We began with a nanobody of 121 residues, modelled against a bacterial target, DNA protection during starvation protein 2. None of these binders was made or assayed, so every structure and binding effect here is a prediction.

The target: MKIDIGITDKQRKKVADGLSHFMADAYTLYMKTHNYHWNVTGPMFNSLHLMFEGQYNEQWIALDAIAERIRSLGFKAPGTYAQLAKLTSIAEDAEGMTPEAKEMIKQLVLGNEAVCRSARKVLKAADEAGDEPTADLLTQRLVIHEKNAWMLRSLLD

The starting nanobody, numbered sequentially rather than by an antibody scheme: QVQLVESGGGSVQAGGSLRLSCAASGYTSGILATAWFRQAPGKGDERVAVIYPFGGVTNYADSVKGRFTISQDNAKNTVYLQMNSLKPEDTALYYCASLSMGEDGSLDLNWGQGTQVTVSS

The two are predicted to dock like this:
């Protein structure tokens, strides 16, 4: 049964393609944040362990919302390591290299900012399509990721 | 800094309910997370529940899932732990901790004094 929600097939495809790139960036940030929660050491361990826990749990819940929006627009969501790796703009850490706590914080600032930039690219397509539900989702993500970037950056001063 | 005061502890029979409060004062605008911990006699500390005010994320220890609920009232700077279907093994000193970011960008954990919960059979 065809989707008939007042947005054309071409518009839905453009938004869904953008959301797929955004989801890959969000998923990569989630993996980095979770990895750092496991592996952080040093005098700030207790505080960072808890902070990273809050962030990766929130990001994990958000991935479902992003993927289901792609599905609601009528397209498959990317869900394999290979698909996500091809789509993401965020670099993973080198194999076997675990950064020190300060570098973890820097990498998460960069990751949150990359997700923000990716969200803004999709927001343009959503606005052009009149896709208010996608624009609302992306706006909510921007608030969260910009706050996370600010808090993480404050730890580096 | 942030000061935490727990209340609501006491004695209750198994199957009963209690509601604990963790009231925060001082520089509360920087609170990023609040958690409830418990220390039972002869055991180490266990994190029972955590709430992150931004984003609404909660997590629970397996031992209390479905029985305990953490919630918050941001207007009162208070976090609650609703404990239902209490068991004798829930007997412990319950205390809260708050992760906060100071005006200077420091990231601190602050601990309360605790409130005793005793569950009798």
């Amino acid at each position: 049964m065809k989707i008939d929600i007042g947005i054309t097939d071409k518009q839905r495809k453009k938004v869904a393609d953008g959301l797929s790139h955004f989801m890959a960036d969000a998923y990569t940030l989630y993996m980095k944040t979770h990895n750092y929660h496991w592996n952080v050491t040093g005098p700030m361990f207790n505080s960072l362990h808890l902070m990273f826990e809050g962030q990766y749990n929130e990001q994990w819940i958000a991935l479902d919302a992003i993927a289901e929006r792609i599905r609601s627009l009528g397209f498959k969501a990317p869900g394999t390591y290979a698909q996500l790796a091809k789509l993401t703009s965020i670099a993973e850490d080198a194999e076997g290299m675990t950064p020190e706590a300060k570098e973890m914080i820097k990498q998460l600032v960069l990751g949150n900012e990359a997700v923000c930039r990716s969200a803004r690219k999709v927001l343009k397509a959503a606005d052009e399509a009149g896709d208010e539900p996608t624009a609302d989702l992306l706006t909510q993500r921007l608030v969260i990721h910009e706050k996370n970037a600010w808090m993480l950056r404050s730890l580096l001063d | 800094q942030v000061q935490l005061v727990e209340s609501g502890g006491g004695s209750v029979q198994a199957g009963g309910s209690l509601r604990l409060s963790c009231a925060a004062s001082g520089y509360t605008s920087g609170i990023l997370a609040t958690a409830w911990f418990r220390q039972a006699p002869g055991k180490g500390d266990e994190r029972v529940a955590v709430i992150y005010p931004f984003g609404g994320v909660t997590n629970y220890a397996d031992s209390v899932k479905g029985r305990f609920t953490i919630s918050q009232d941001n207007a009162k700077n208070t976090v609650y732990l609703q404990m239902n279907s209490l068991k004798p093994e829930d007997t412990a000193l319950y205390y809260c901790a708050s992760l906060s970011m100071g005006e200077d960008g420091s990231l601190d954990l602050n601990w309360g004094q605790g409130t005793q919960v005793t569950v009798s059979s």

The binder sat on a mostly helical surface. Its CDR1 residues Leu32 and Ala33 touched target Met151 and Leu50, respectively. CDR2 reached from target Leu50 across to Lys147, CDR3 covered a largely nonpolar patch including Met44, Met51, Met151 and Leu155, and framework Arg47 formed a salt bridge with target Glu53.

## Candidate 1: position 101

Met101Trp in the binder was expected to lower affinity for the target. The CDR3 methionine had rested against target Met151 and Leu155, whereas the variant could not be placed reliably. The rigid indole may have been too large there. The starting design remained the parent, the design on which further edits were built.

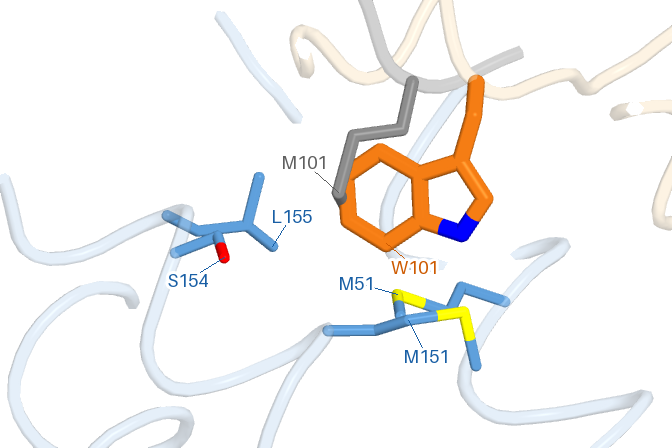
Met101Trp near target Met51, Met151, Ser154 and Leu155, with the old side chain gray, the new one orange and target residues blue. Here and below, any dashes link polar atoms that lie close in one sampled model; the description keeps to bonds found in a majority of the models.

## Candidate 2: all three loops

The bottom line on Ser29Pro, Tyr52Trp and Leu109Met was much better predicted binding. In CDR2, Trp52 covered target Leu50, Glu53 and Gly54 as tyrosine had, keeping the hydrogen bond to Leu50's backbone but losing the one to Gly54. In CDR3, position 109 moved from target Asn46 to Leu50, while CDR1 position 29 stayed off the interface. Better burial of Leu50 might explain the gain, though no edit was isolated. This became the parent.

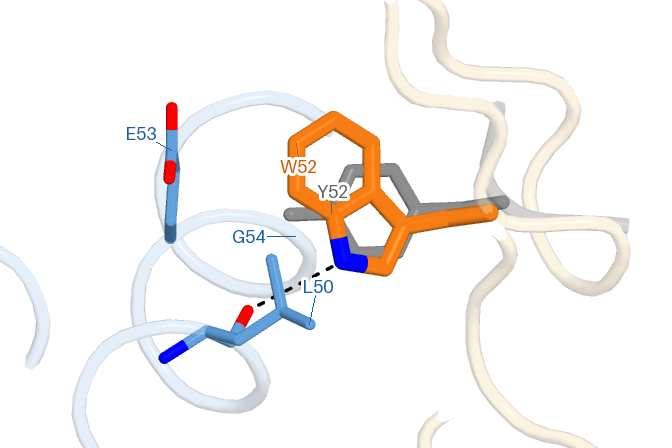
Tyr52Trp beside target Leu50, Glu53 and Gly54.

## Candidate 3: along CDR2

With Phe54Tyr, Val57Leu and Asn59Tyr introduced, predicted affinity fell sharply. In the parent, Phe54 lay against target Ile144 and Lys147, Val57 met Asn57 and Glu58, and Asn59 hydrogen-bonded to Glu53. The variant had no dependable pose, perhaps because three larger side chains crowded the loop. We kept the parent.

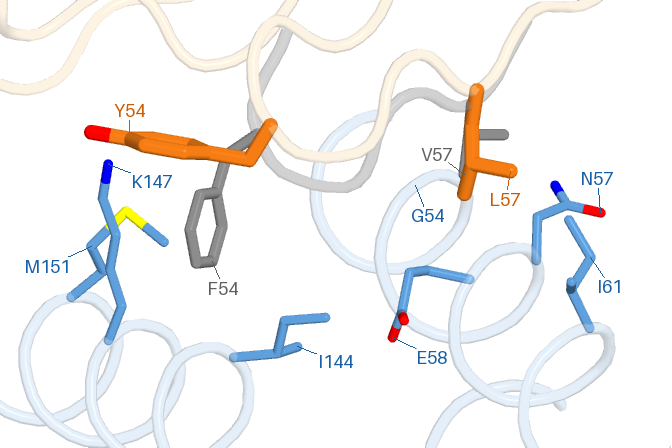
Phe54Tyr and Val57Leu, overlaid on the earlier pose, near target Asn57, Glu58, Ile144 and Lys147.

## Candidate 4: positions 32, 33 and 50

Honestly, the Leu32Ala, Ala33Leu and Val50Lys mutant looked like a big step backward in the predictions. Leu32 had contacted target Met151, while Ala33 and, marginally, CDR2's Val50 had met target Leu50. No convincing complex emerged. Bulk and charge beside that leucine may have been unwelcome, and the edits were dropped.

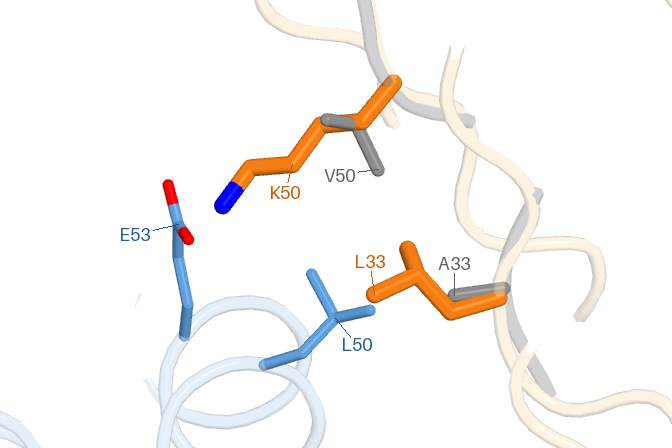
Ala33Leu and Val50Lys, overlaid on the earlier pose, beside target Leu50 and Glu53.

## Candidate 5: position 106

Once Ser106Lys was in place, the binder was predicted to hold the target more tightly. Neither residue at this CDR3 position made a lasting target contact, so the contacts did not explain the gain. The lysine joined the parent.

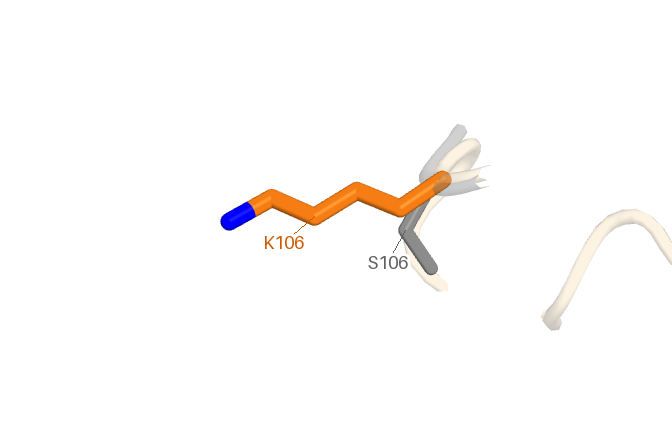
Ser106Lys, with no target residue close enough to be drawn.

## Candidate 6: aromatics in CDR2

All told, the Val50Phe, Trp52Tyr and Phe54Tyr variant was predicted to bind far more weakly. The parent's contacts here, from target Leu50 to Lys147, gave way to an uncertain placement. Tyr52 had been compatible with the starting pose, so suspicion fell more on the other edits or the combination. The parent stood.

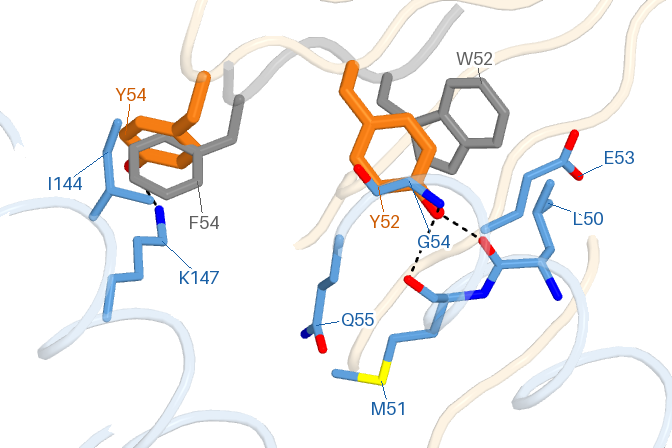
Trp52Tyr and Phe54Tyr near target Leu50, Glu53, Gly54, Ile144 and Lys147.

## Candidate 7: charges in CDR2

Gly55Lys, Val57Ile and Asn59Asp were expected to lower affinity greatly. Gly55 had grazed target Glu58, Val57 had lain on Asn57 and Glu58, and Asn59 had bonded to Glu53. The variant found no reliable position. Aspartate would replace a hydrogen-bond donor with a negative charge facing a glutamate, one plausible cause. Nothing was carried forward.

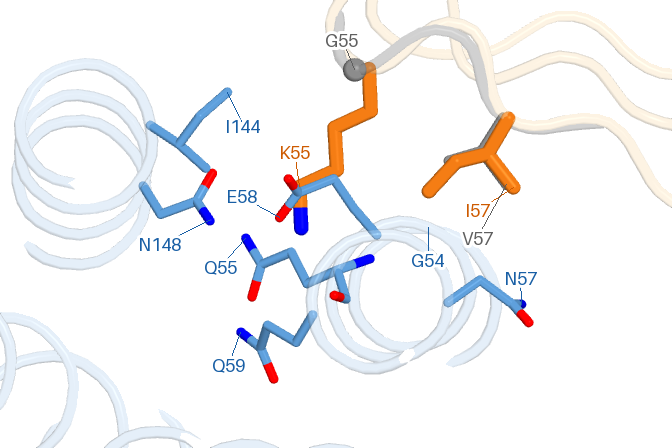
Gly55Lys and Val57Ile, overlaid on the earlier pose, near target Asn57, Glu58 and Ile144.

## Candidate 8: positions 32, 54 and 107

For Leu32Ile, Phe54Tyr and Leu107Pro, the bottom line was much poorer predicted binding. Tyr54 added hydrogen bonds to the backbone of target Val143 and Ile144, and Pro107 retained leucine's contacts with Ser47 and Leu155. But Ile32 only brushed Met51 and Met151, and the binder's Leu99, Met101 and Met109 lost Met51, Met151 and Leu50, respectively. The new hydrogen bonds apparently could not repay that lost packing, and the parent stayed.

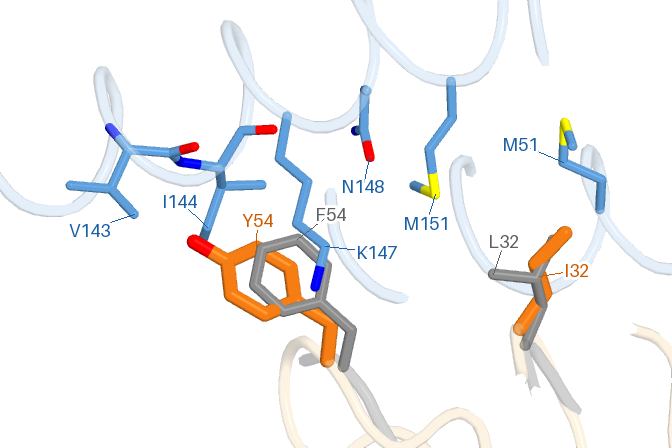
Phe54Tyr and Leu32Ile near target Met51, Val143, Ile144, Lys147 and Met151.

## Candidate 9: within CDR3

With Ser100Val, Met101Phe and Gly105Pro introduced, computed affinity rose. Phe101 kept target Met151 and traded Leu155 for Trp150 and Ser154. Position 100 remained off the target, and position 105 gave up faint contacts with Ser154 and Leu155. A phenyl ring may fit where tryptophan had not, and proline may stiffen the loop, but their shares were inseparable. All three entered the parent.

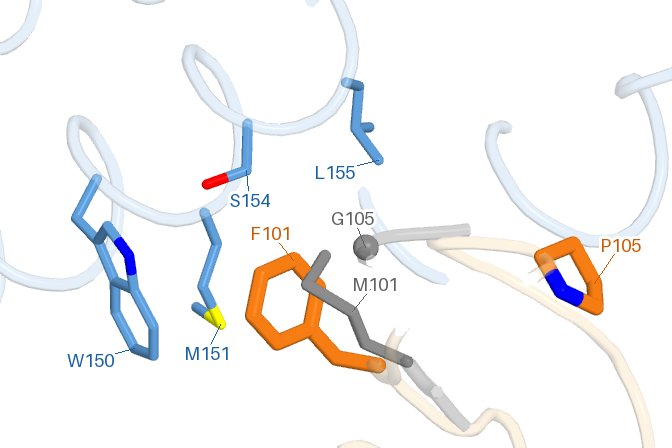
Met101Phe and Gly105Pro beside target Trp150, Met151, Ser154 and Leu155.

## Candidate 10: positions 54, 57 and 102

Frankly, the Phe54Asp, Val57Ile and Gly102Thr mutant looked like a wash in the predictions. Asp54 exchanged packing against target Ile144 and Lys147 for a salt bridge to that lysine. Ile57 kept Asn57 and Glu58 and also reached Ile61, while CDR3 position 102 had no persistent contact either way. Gains and losses may have cancelled, and the parent was unchanged.

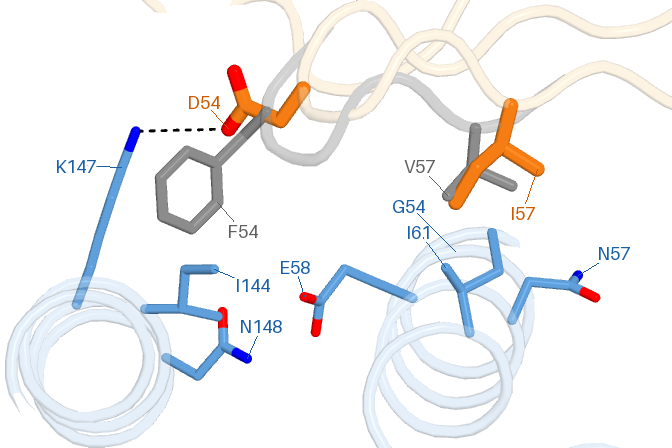
Val57Ile and Phe54Asp near target Asn57, Glu58, Ile61, Ile144 and Lys147.

## Candidate 11: positions 54, 101 and 107

Once Phe54Leu, Phe101Tyr and Leu107Tyr were in place, the binder was predicted to grip far more loosely. Leu54 preserved phenylalanine's contacts, but Tyr101 lost target Trp150 and Met151, keeping only Ser154. Tyr107 hydrogen-bonded to Ser47 and Met151 yet stopped packing against Met44 and Ser47. The hydroxyl-bearing rings seemed a poor match for this greasy patch, and we retained the parent.

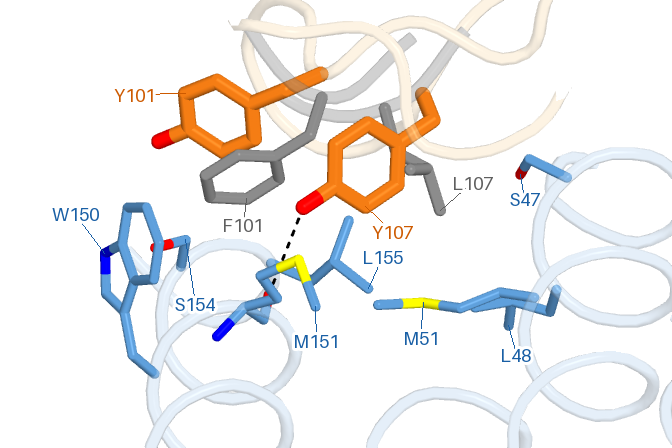
Leu107Tyr and Phe101Tyr near target Ser47, Met51, Trp150, Met151, Ser154 and Leu155.

## Candidate 12: positions 52, 54 and 101

All told, the Trp52Met, Phe54Glu and Phe101Met variant bound far more weakly in the modelling. It removed the rings lying on target Leu50, Lys147 and Trp150, and no trustworthy pose remained. Swapping them all for flexible chains probably cost too much shape complementarity. The edits were discarded.

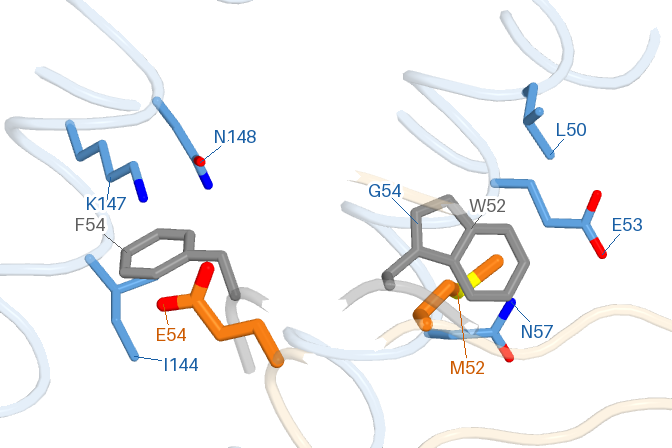
Trp52Met and Phe54Glu near target Leu50, Glu53, Gly54, Ile144 and Lys147.

## Candidate 13: positions 52, 101 and 107

Trp52Tyr, Phe101Val and Leu107Ile were expected to reduce affinity steeply. The parent's residues had covered target Leu50, the Trp150 and Met151 pair, and the patch from Met44 to Leu155, respectively. The variant's placement was unresolved, possibly because smaller or differently branched side chains left gaps. The parent remained.

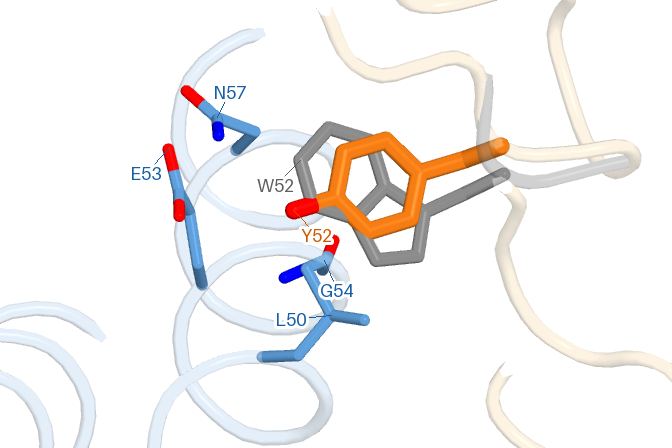
Trp52Tyr beside target Leu50, Glu53, Gly54 and Asn57.

## Candidate 14: positions 54, 55 and 57

The bottom line on Phe54Asp, Gly55Thr and Val57Ile was improved predicted binding. Asp54 again paired with target Lys147, Ile57 again reached Ile61, and Thr55 rested on Glu58, which glycine had only grazed. Candidate 10 shared the parent and two of these edits, so either Thr55 helped here, Thr102 had hurt there, or both. This became the parent.

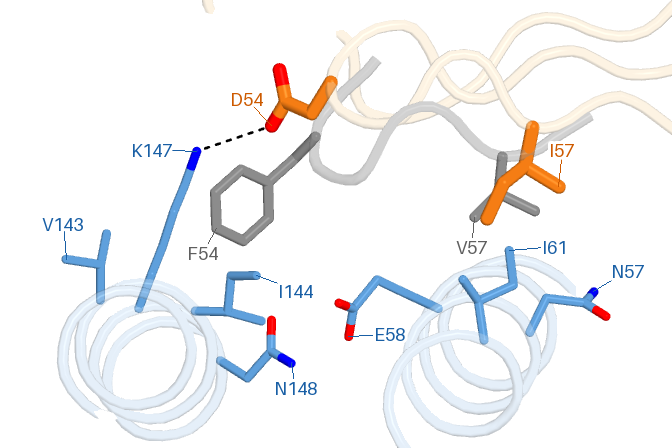
Val57Ile and Phe54Asp near target Asn57, Glu58, Ile61 and Lys147.

## Candidate 15: positions 99, 101 and 106

With Leu99Thr, Phe101Val and Lys106Arg introduced, predicted affinity dropped substantially. Thr99 kept target Ser47 but lost Leu50 and Met51, and Val101 held only Met151. Lys106 by now touched Ser154 and formed a salt bridge with Asp157; arginine did neither. Binder Leu107 also lost Met44, Ser47 and Met51. CDR3 appeared to have loosened despite some new contacts elsewhere, and the parent stood.

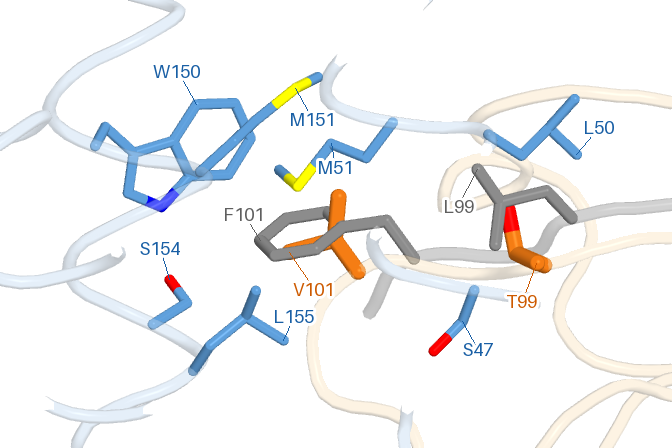
Phe101Val and Leu99Thr near target Ser47, Leu50, Met51, Trp150 and Met151.

## What the target wanted

Candidate 14 was the best overall, with a confidently modelled interface and far better predicted binding than the start. It carried Ser29Pro, Tyr52Trp, Phe54Asp, Gly55Thr, Val57Ile, Ser100Val, Met101Phe, Gly105Pro, Ser106Lys and Leu109Met.

Its sequence: QVQLVESGGGSVQAGGSLRLSCAASGYTPGILATAWFRQAPGKGDERVAVIWPDTGITNYADSVKGRFTISQDNAKNTVYLQMNSLKPEDTALYYCASLVFGEDPKLDMNWGQGTQVTVSS

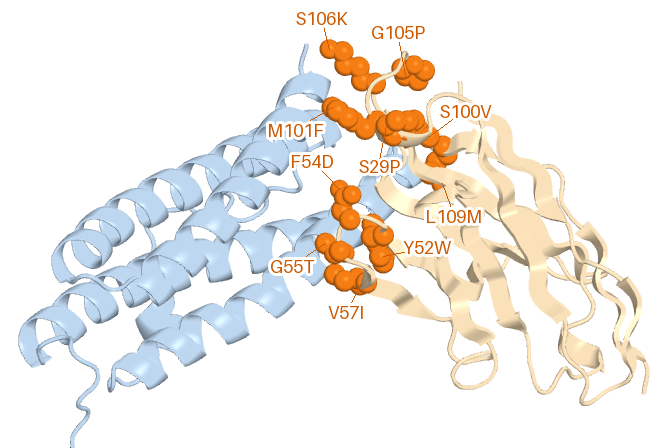
The final complex, with the target pale blue, the binder pale orange and side chains that differ from the start as orange spheres.

The predictions favored a well-fitted nonpolar centre. The binder's Trp52, Leu99, Met109 and small Ala33 surrounded target Leu50. Its Leu32 and Phe101 covered Met151, with Phe101 also on Trp150, and Leu107 spanned Met44, Met51 and Leu155.

Around that centre they favored complementary polar partners: binder Arg47 and Asn59 for target Glu53, Asp54 for Lys147, and Lys106 for Asp157. Compact, branched Thr55 and Ile57 suited the stretch around target Glu58.

They disfavored tryptophan at binder position 101. Less certainly, since these edits came in groups, they also disfavored shrinking 99 or 101, replacing Leu32, Trp52 or Leu107, adding bulk at 33 or 50, tyrosine at 54 or 101, and an acid facing target Glu53. Extra hydrogen bonds did not rescue candidates that gave up central packing.